Mutating a nanobody against a Campylobacter concisus periplasmic protein

The target is a periplasmic protein from Campylobacter concisus, possibly a single domain of it: MNKIRFLVMLLFIVCSTYAKDINLTGFYKNEPCNISIEITKNTNKAKYFYKIVDNNQTKSQGYISSIKSNGEGEFYIKFKKIDGMYENGSIVIQNYGNSMNEYNHFEDCDSKYLKFDK

The starting nanobody, numbered sequentially along its chain, is: QVQLVETGGGSVQAGDSLTLSCAASERRFRLVEIGWYRQVPGKEREPVAALSGLNGKTNYADSVEGRFTISRDNAKNTMYLRMSSLKPEDTAVYYCAAIDIYGRRLDERYWGQGTQVTVSS

All structures here are predicted, and every binding outcome is computed from them rather than measured.

1. Q: How does the starting binder respond to Asn55 to Ala in CDR2 and Tyr102 to Phe in CDR3? A: The pair is predicted to be damaging, so the starting design remains the parent. Asn55 hydrogen-bonds to target Asp83 and Tyr102 to target Glu87, and neither replacement has the necessary polar group. The variant cannot be placed reliably, and either mutation could be responsible.

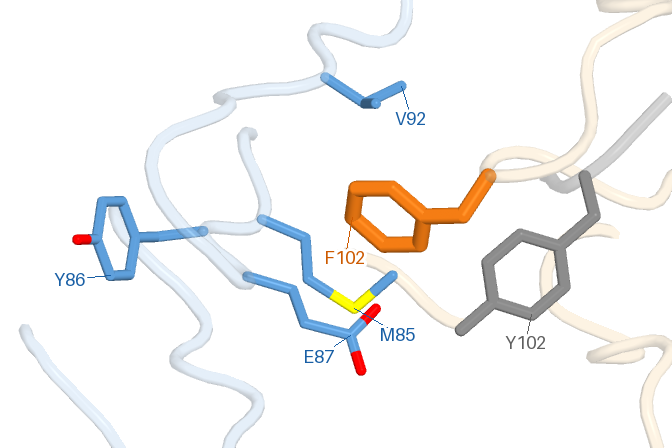
Tyr102 to Phe near target Met85, Glu87 and Val92, with old side chains gray, new ones orange and target residues blue. Only one of the repeated predictions is pictured each time, with dashes for its possible hydrogen bonds; the discussion ignores those that don't recur across predictions.

2. Q: What follows from Ser52 to Ile in CDR2 and Ile101 to Leu in CDR3? A: A predicted gain makes this the new parent. Ile52 grazes target Gln94, as serine did, and now Tyr113 too. Leu101 trades firm contact with target Val92 for light contact with Met85, Glu87 and Val92. Binder Asn59 gains a hydrogen bond to target Asn98, which may contribute.

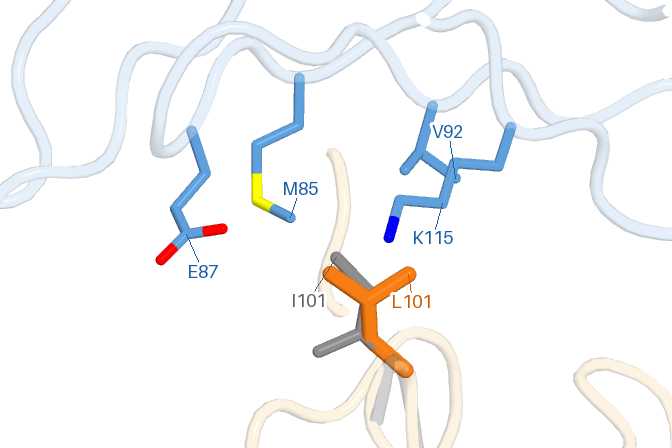
Ile101 to Leu beside target Met85, Glu87, Val92 and Lys115.

3. Q: What about Ile52 to Thr with Gly53 to Pro, both in CDR2? A: The predicted loss is large, and the parent stays. The original residues only skim the target, Ile52 at Gln94 and Tyr113, Gly53 at Tyr76 and Met85. No trustworthy complex emerges, perhaps because proline restricts a loop that glycine leaves flexible.

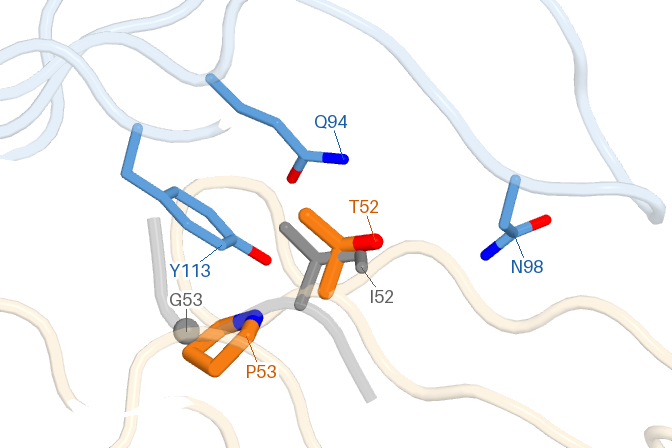
Gly53 to Pro and Ile52 to Thr, with target Gln94, Asn98 and Tyr113.

4. Q: How do Arg28 to Asp in CDR1 and Asn55 to Arg in CDR2 fare? A: They are predicted to be very damaging and are dropped. Arg28 has no lasting partner, whereas Asn55 bonds to target Asp83. Arginine complements that residue's charge but may be too long for the site, although the variant's placement is too uncertain to tell.

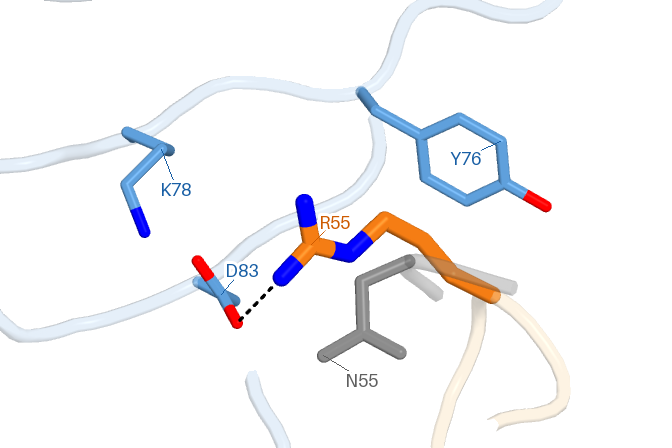
Asn55 to Arg near target Tyr76, Lys78 and Asp83.

5. Q: What happens with Leu54 to Ile in CDR2 and Tyr102 to Gly in CDR3? A: This step is predicted to be advantageous, and both mutations carry forward. Ile54 keeps leucine's hydrophobic contacts with target Met85, Val92 and Tyr113, and meets Asp83 in place of Gly84, Ile93 and Gln94. Gly102 gives up the hydrogen bond to target Glu87, which therefore seems dispensable. The contacts do not explain the gain.

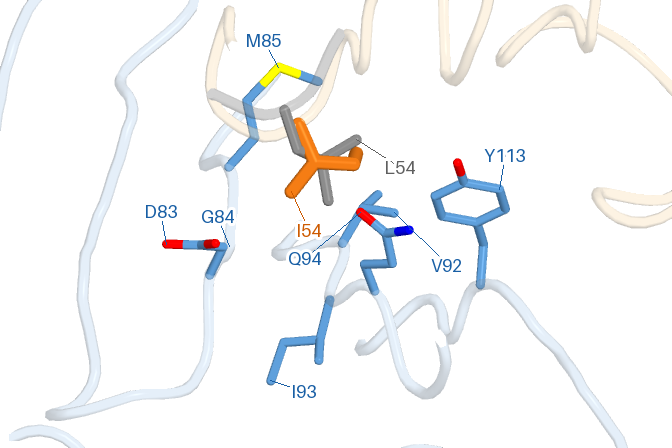
Leu54 to Ile among target Asp83, Met85, Val92 and Tyr113.

6. Q: What is the effect of Gly53 to Ile in CDR2 with Arg109 to Tyr in CDR3? A: The result is a predicted gain and a new parent. Arg109 puts a positive charge near target Lys112, while neutral tyrosine hydrogen-bonds to that lysine. Relief of repulsion is a plausible cause, though Ile53, which only brushes target Tyr76, could help shape its loop.

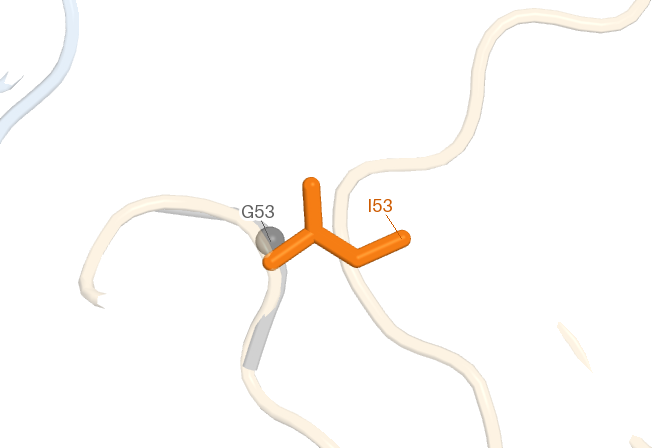
Gly53 to Ile, with no target residue near enough to be drawn.

7. Q: How does the parent take Arg30 to Ser and Glu33 to Tyr in CDR1, Asn55 to Thr in CDR2, and Ile99 to Met in CDR3? A: A large predicted loss rules the set out. It removes Arg30's salt bridge to target Glu87, along with Glu33's salt bridge to target Lys112 and hydrogen bond to Tyr113. It also replaces the residues lying against target Asp83 (Asn55) and Tyr113 (Ile99). With no dependable model, the blame cannot be divided.

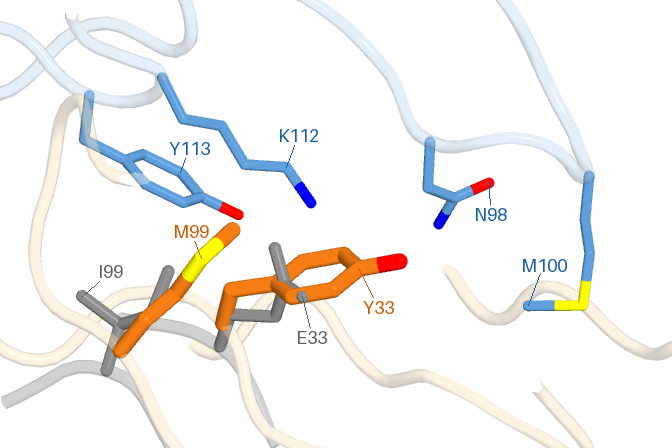
Glu33 to Tyr and Ile99 to Met near target Lys112 and Tyr113, with the variant overlaid on the parent's pose.

8. Q: And Arg30 to Thr in CDR1, Ile54 to Leu and Asn55 to Asp in CDR2, and Ile99 to Phe in CDR3? A: These are predicted to be severely damaging, leaving the parent in place. Thr30 cannot form the salt bridge to target Glu87, and Asp55 replaces a hydrogen bond to target Asp83 with a like charge. Leu54 and Phe99 still lie against target Tyr113, but binder Leu106 loses its hold there. The charge changes are plausible culprits.

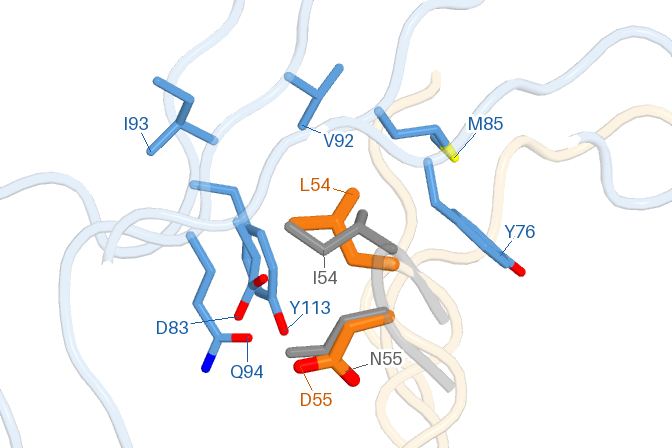
Ile54 to Leu and Asn55 to Asp, with target Asp83, Met85, Val92 and Tyr113.

9. Q: What comes of Val32 to Tyr in CDR1 and Ile52 to Ala in CDR2? A: The predicted loss is large, so neither is kept. Tyr32 loses valine's contact with target Tyr113, and Ala52 no longer reaches the target. The binder shifts, moving its Arg30 from target Glu87 to Glu74. Tyrosine may be too bulky for valine's place.

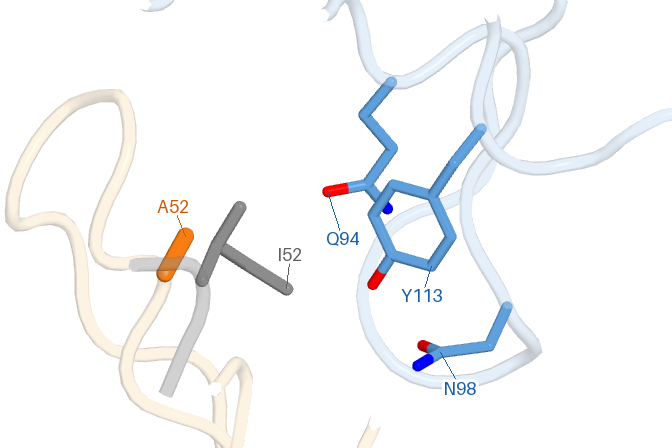
Ile52 to Ala near target Gln94, Asn98 and Tyr113.

10. Q: What do Ile52 to Pro and Asn55 to Asp do in CDR2? A: They give a predicted loss and are discarded. Pro52 keeps isoleucine's light contacts. Asp55 hydrogen-bonds to target Gln94 and Tyr103 instead of Asp83, as might be expected when two acids meet. The new bonds apparently fail to offset that change or the proline's constraint.

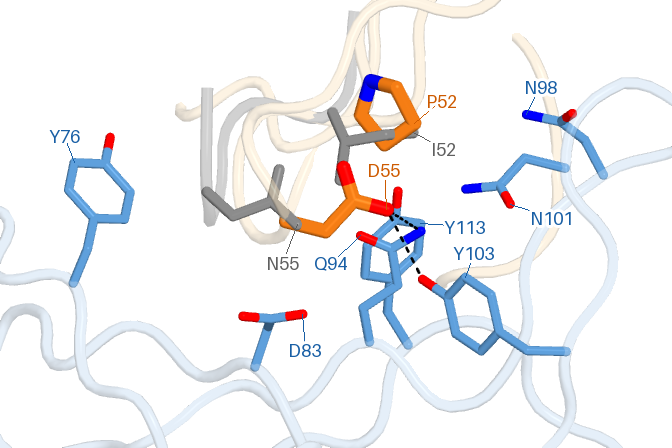
Asn55 to Asp and Ile52 to Pro, with target Asp83, Gln94 and Tyr103.

11. Q: How about Arg30 to Leu in CDR1 with Leu106 to Lys in CDR3? A: The combination is predicted to be damaging, and the parent stands. Leu30 rests against target Lys115 but forfeits the Glu87 salt bridge. Lys106 loses leucine's packing and backbone hydrogen bond with target Tyr113, and binder Tyr109 releases target Lys112. New bonds from binder Asp107 to the target backbone seem insufficient compensation.

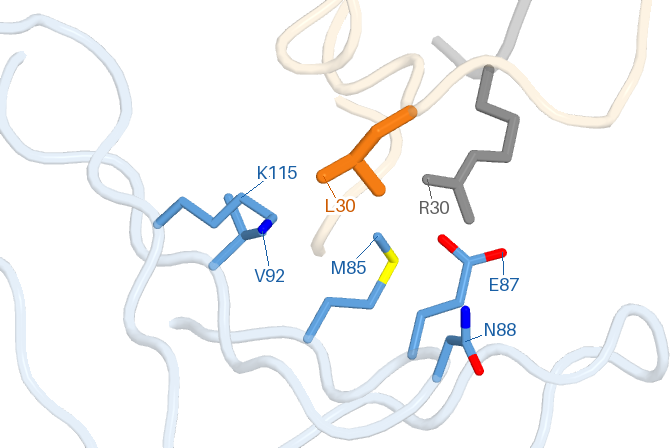
Arg30 to Leu near target Glu87 and Lys115.

12. Q: What results from Val32 to Ile in CDR1 and Asp107 to Asn in CDR3? A: Both together are predicted to be tolerated, with no clear change, so the parent is retained. Ile32 preserves the contact with target Tyr113. Asn107 sits closer than aspartate to target Ser111 and Lys112 and bonds to the Asp110 backbone, without a net predicted benefit.

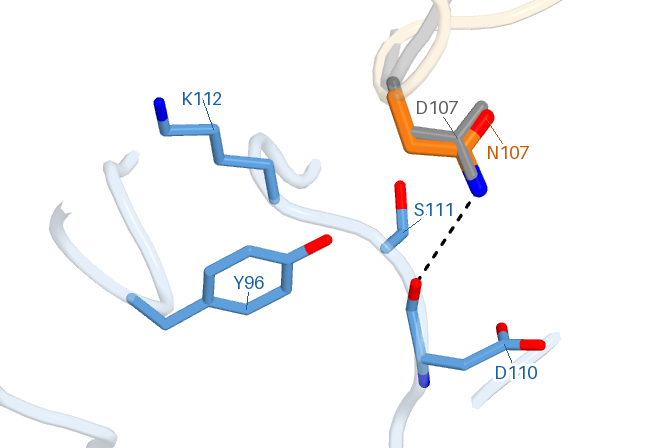
Asp107 to Asn beside target Asp110, Ser111 and Lys112.

13. Q: What happens with Val32 to Leu in CDR1 and Ile52 to Asp in CDR2? A: A predicted loss leaves the parent unchanged. Leu32 adds contact with target Val92 and a backbone hydrogen bond to Tyr113, while Asp52 bonds to target Gln94. However, binder Asn55 loses its bond to target Asp83 and binder Ile54 shifts, suggesting that CDR2 is less well seated.

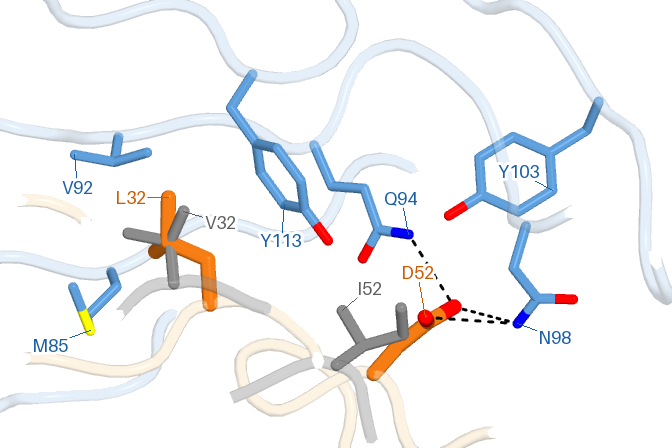
Ile52 to Asp and Val32 to Leu, with target Val92, Gln94 and Tyr113.

14. Q: How do Ala50 to Leu and Ile53 to Pro, both in CDR2, compare with the parent? A: They bring a large predicted loss and are not adopted. Leu50 presses against target Asn98 and Met100, which alanine only grazes, and Pro53 lightly meets target Tyr76 and Met85. These contacts explain little, but proline at 53 also accompanies the loss in step 3, so backbone strain is a possibility.

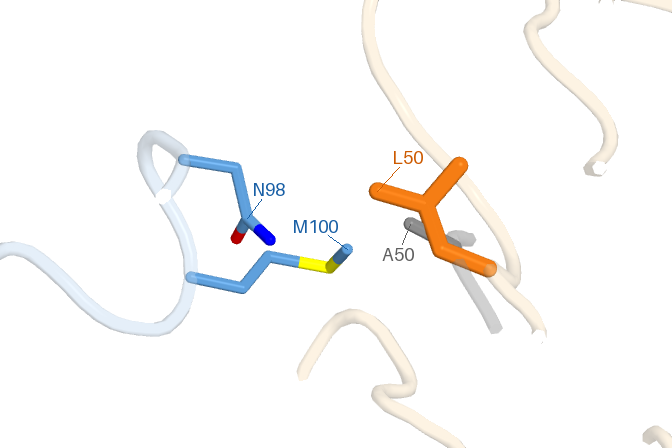
Ala50 to Leu beside target Asn98 and Met100.

15. Q: What follows from Asn59 to Thr in CDR2, plus Leu101 to Arg, Leu106 to Phe and Tyr109 to Met in CDR3? A: The set is predicted to be highly damaging and is dropped. Arg101 gains salt bridges to target Glu74 and Glu87. Against that, Thr59 loses the hydrogen bond to target Asn98, Phe106 leaves target Tyr113, and Met109 cannot replace the bond to target Lys112. Those losses may outweigh the new charge pairs.

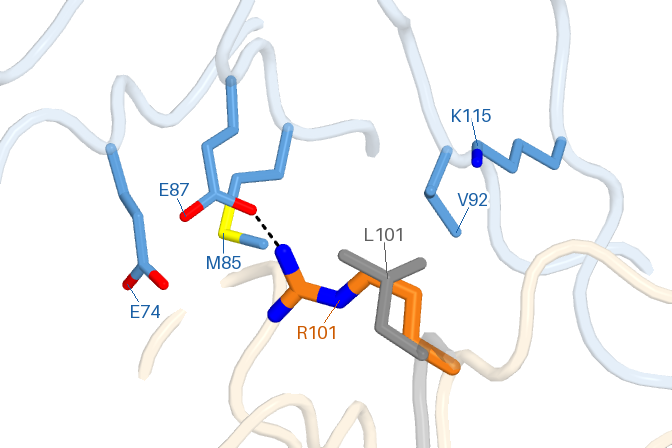
Leu101 to Arg among target Glu74, Glu87, Val92 and Lys115.

16. Q: What about Asn59 to Arg in CDR2 with Leu106 to Phe in CDR3? A: The outcome is a predicted loss, so the parent holds. Arg59 lies along target Met100 and Asn101 but loses the hydrogen bond to Asn98. Phe106 contacts target Tyr113 and Lys115 without leucine's backbone bond. The larger side chains seem to add surface at the expense of polar contacts.

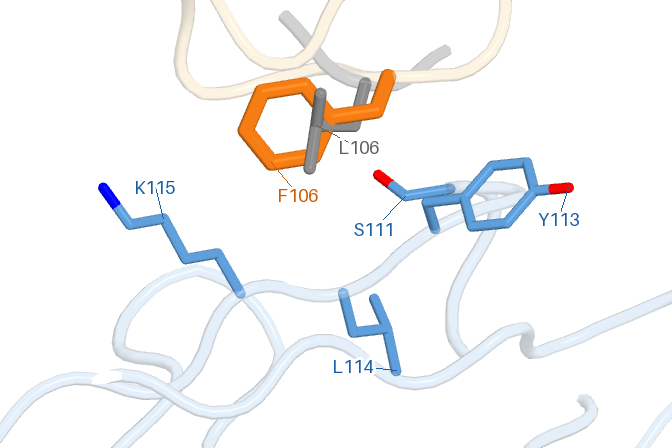
Leu106 to Phe near target Tyr113 and Lys115.

17. Q: How does CDR3 respond to Gly102 to Ile, Arg105 to Asn, Asp107 to Ile and Glu108 to Lys? A: This step is predicted to be advantageous and supplies the new parent. Where Arg105 had no stable partner, Asn105 hydrogen-bonds to target Asn30 and Ser111 and rests on Pro32. Ile107 swaps aspartate's faint contacts for hydrophobic packing against target Tyr113, while binder Leu106 gives up its backbone bond there. Positions 102 and 108 remain unengaged, so 105 and 107 are the likelier contributors.

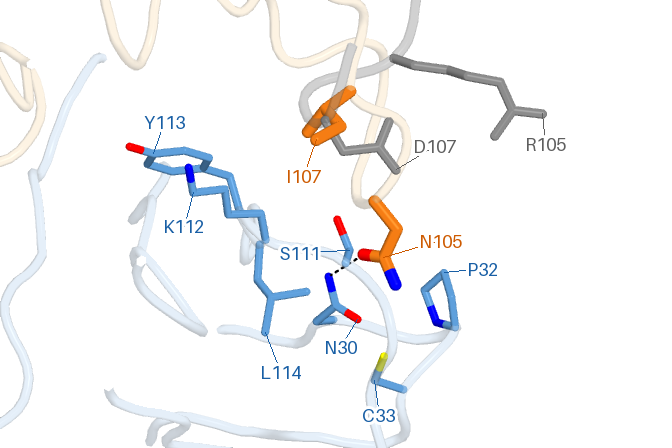
Arg105 to Asn and Asp107 to Ile near target Asn30, Pro32, Ser111 and Tyr113, with the old binder overlaid on the new pose.

18. Q: What comes of Ala50 to Leu in CDR2, with Arg104 to Asn, Leu106 to Ile and Tyr109 to Thr in CDR3? A: They are predicted to be tolerated without improvement, and the parent stays. Asn104 keeps arginine's backbone bonds to target Asn30 and Lys115 and turns its Asp117 salt bridge into a hydrogen bond. Positions 106 and 109 make little contact before or after. Leu50 again meets target Asn98 and Met100, pointing to proline as the likelier problem in step 14.

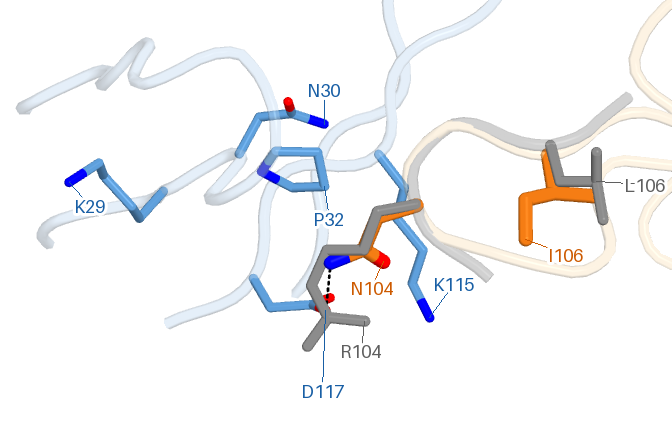
Arg104 to Asn and Leu106 to Ile, with target Asn30, Pro32, Lys115 and Asp117.

The best design is that of step 17, with a confidently modelled interface and a large predicted gain over the start: QVQLVETGGGSVQAGDSLTLSCAASERRFRLVEIGWYRQVPGKEREPVAALIIINGKTNYADSVEGRFTISRDNAKNTMYLRMSSLKPEDTAVYYCAAIDLIGRNLIKYYWGQGTQVTVSS

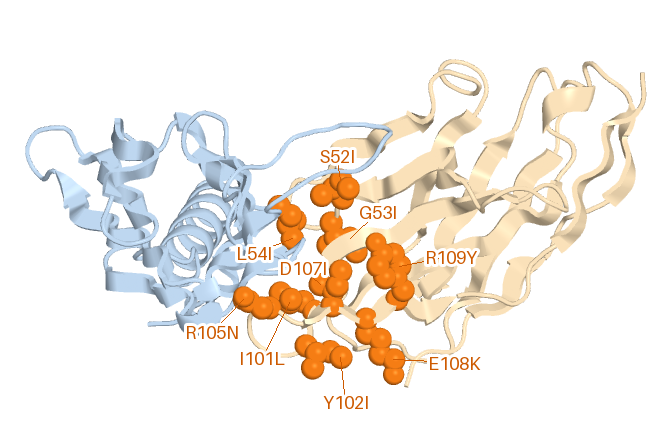
The final complex, with the target pale blue, the binder pale orange and side chains differing from the start as orange spheres.

What does this target want from a binder? Every step combines mutations, so these preferences are inferences. The predictions favor aliphatic side chains around target Tyr113 and neighboring Met85 and Val92, supplied by binder Val32 (or Ile), Ile54, Ile99, Leu101 and Ile107. Binder Ile52 sits at the edge, against target Gln94.

Around that core, the predictions favor matched polar partners: binder Arg30 for target Glu87, Glu33 for target Lys112 and Tyr113, and a neutral Asn55 for target Asp83. Binder Asn59 lies against target Met100. In CDR3, Asn105 bonds to target Asn30 and Ser111, while position 104, as Arg or Asn, offers backbone bonds and a hydrogen-bond donor for target Asp117.

The predictions disfavor proline at binder positions 52 and 53, tyrosine at 32, an acid at 55, and probably a positive charge at 109 beside target Lys112. Every tested replacement of binder Arg30, Ile52, Asn55, Asn59 or Ile99 accompanies a predicted loss, even where it adds new contacts.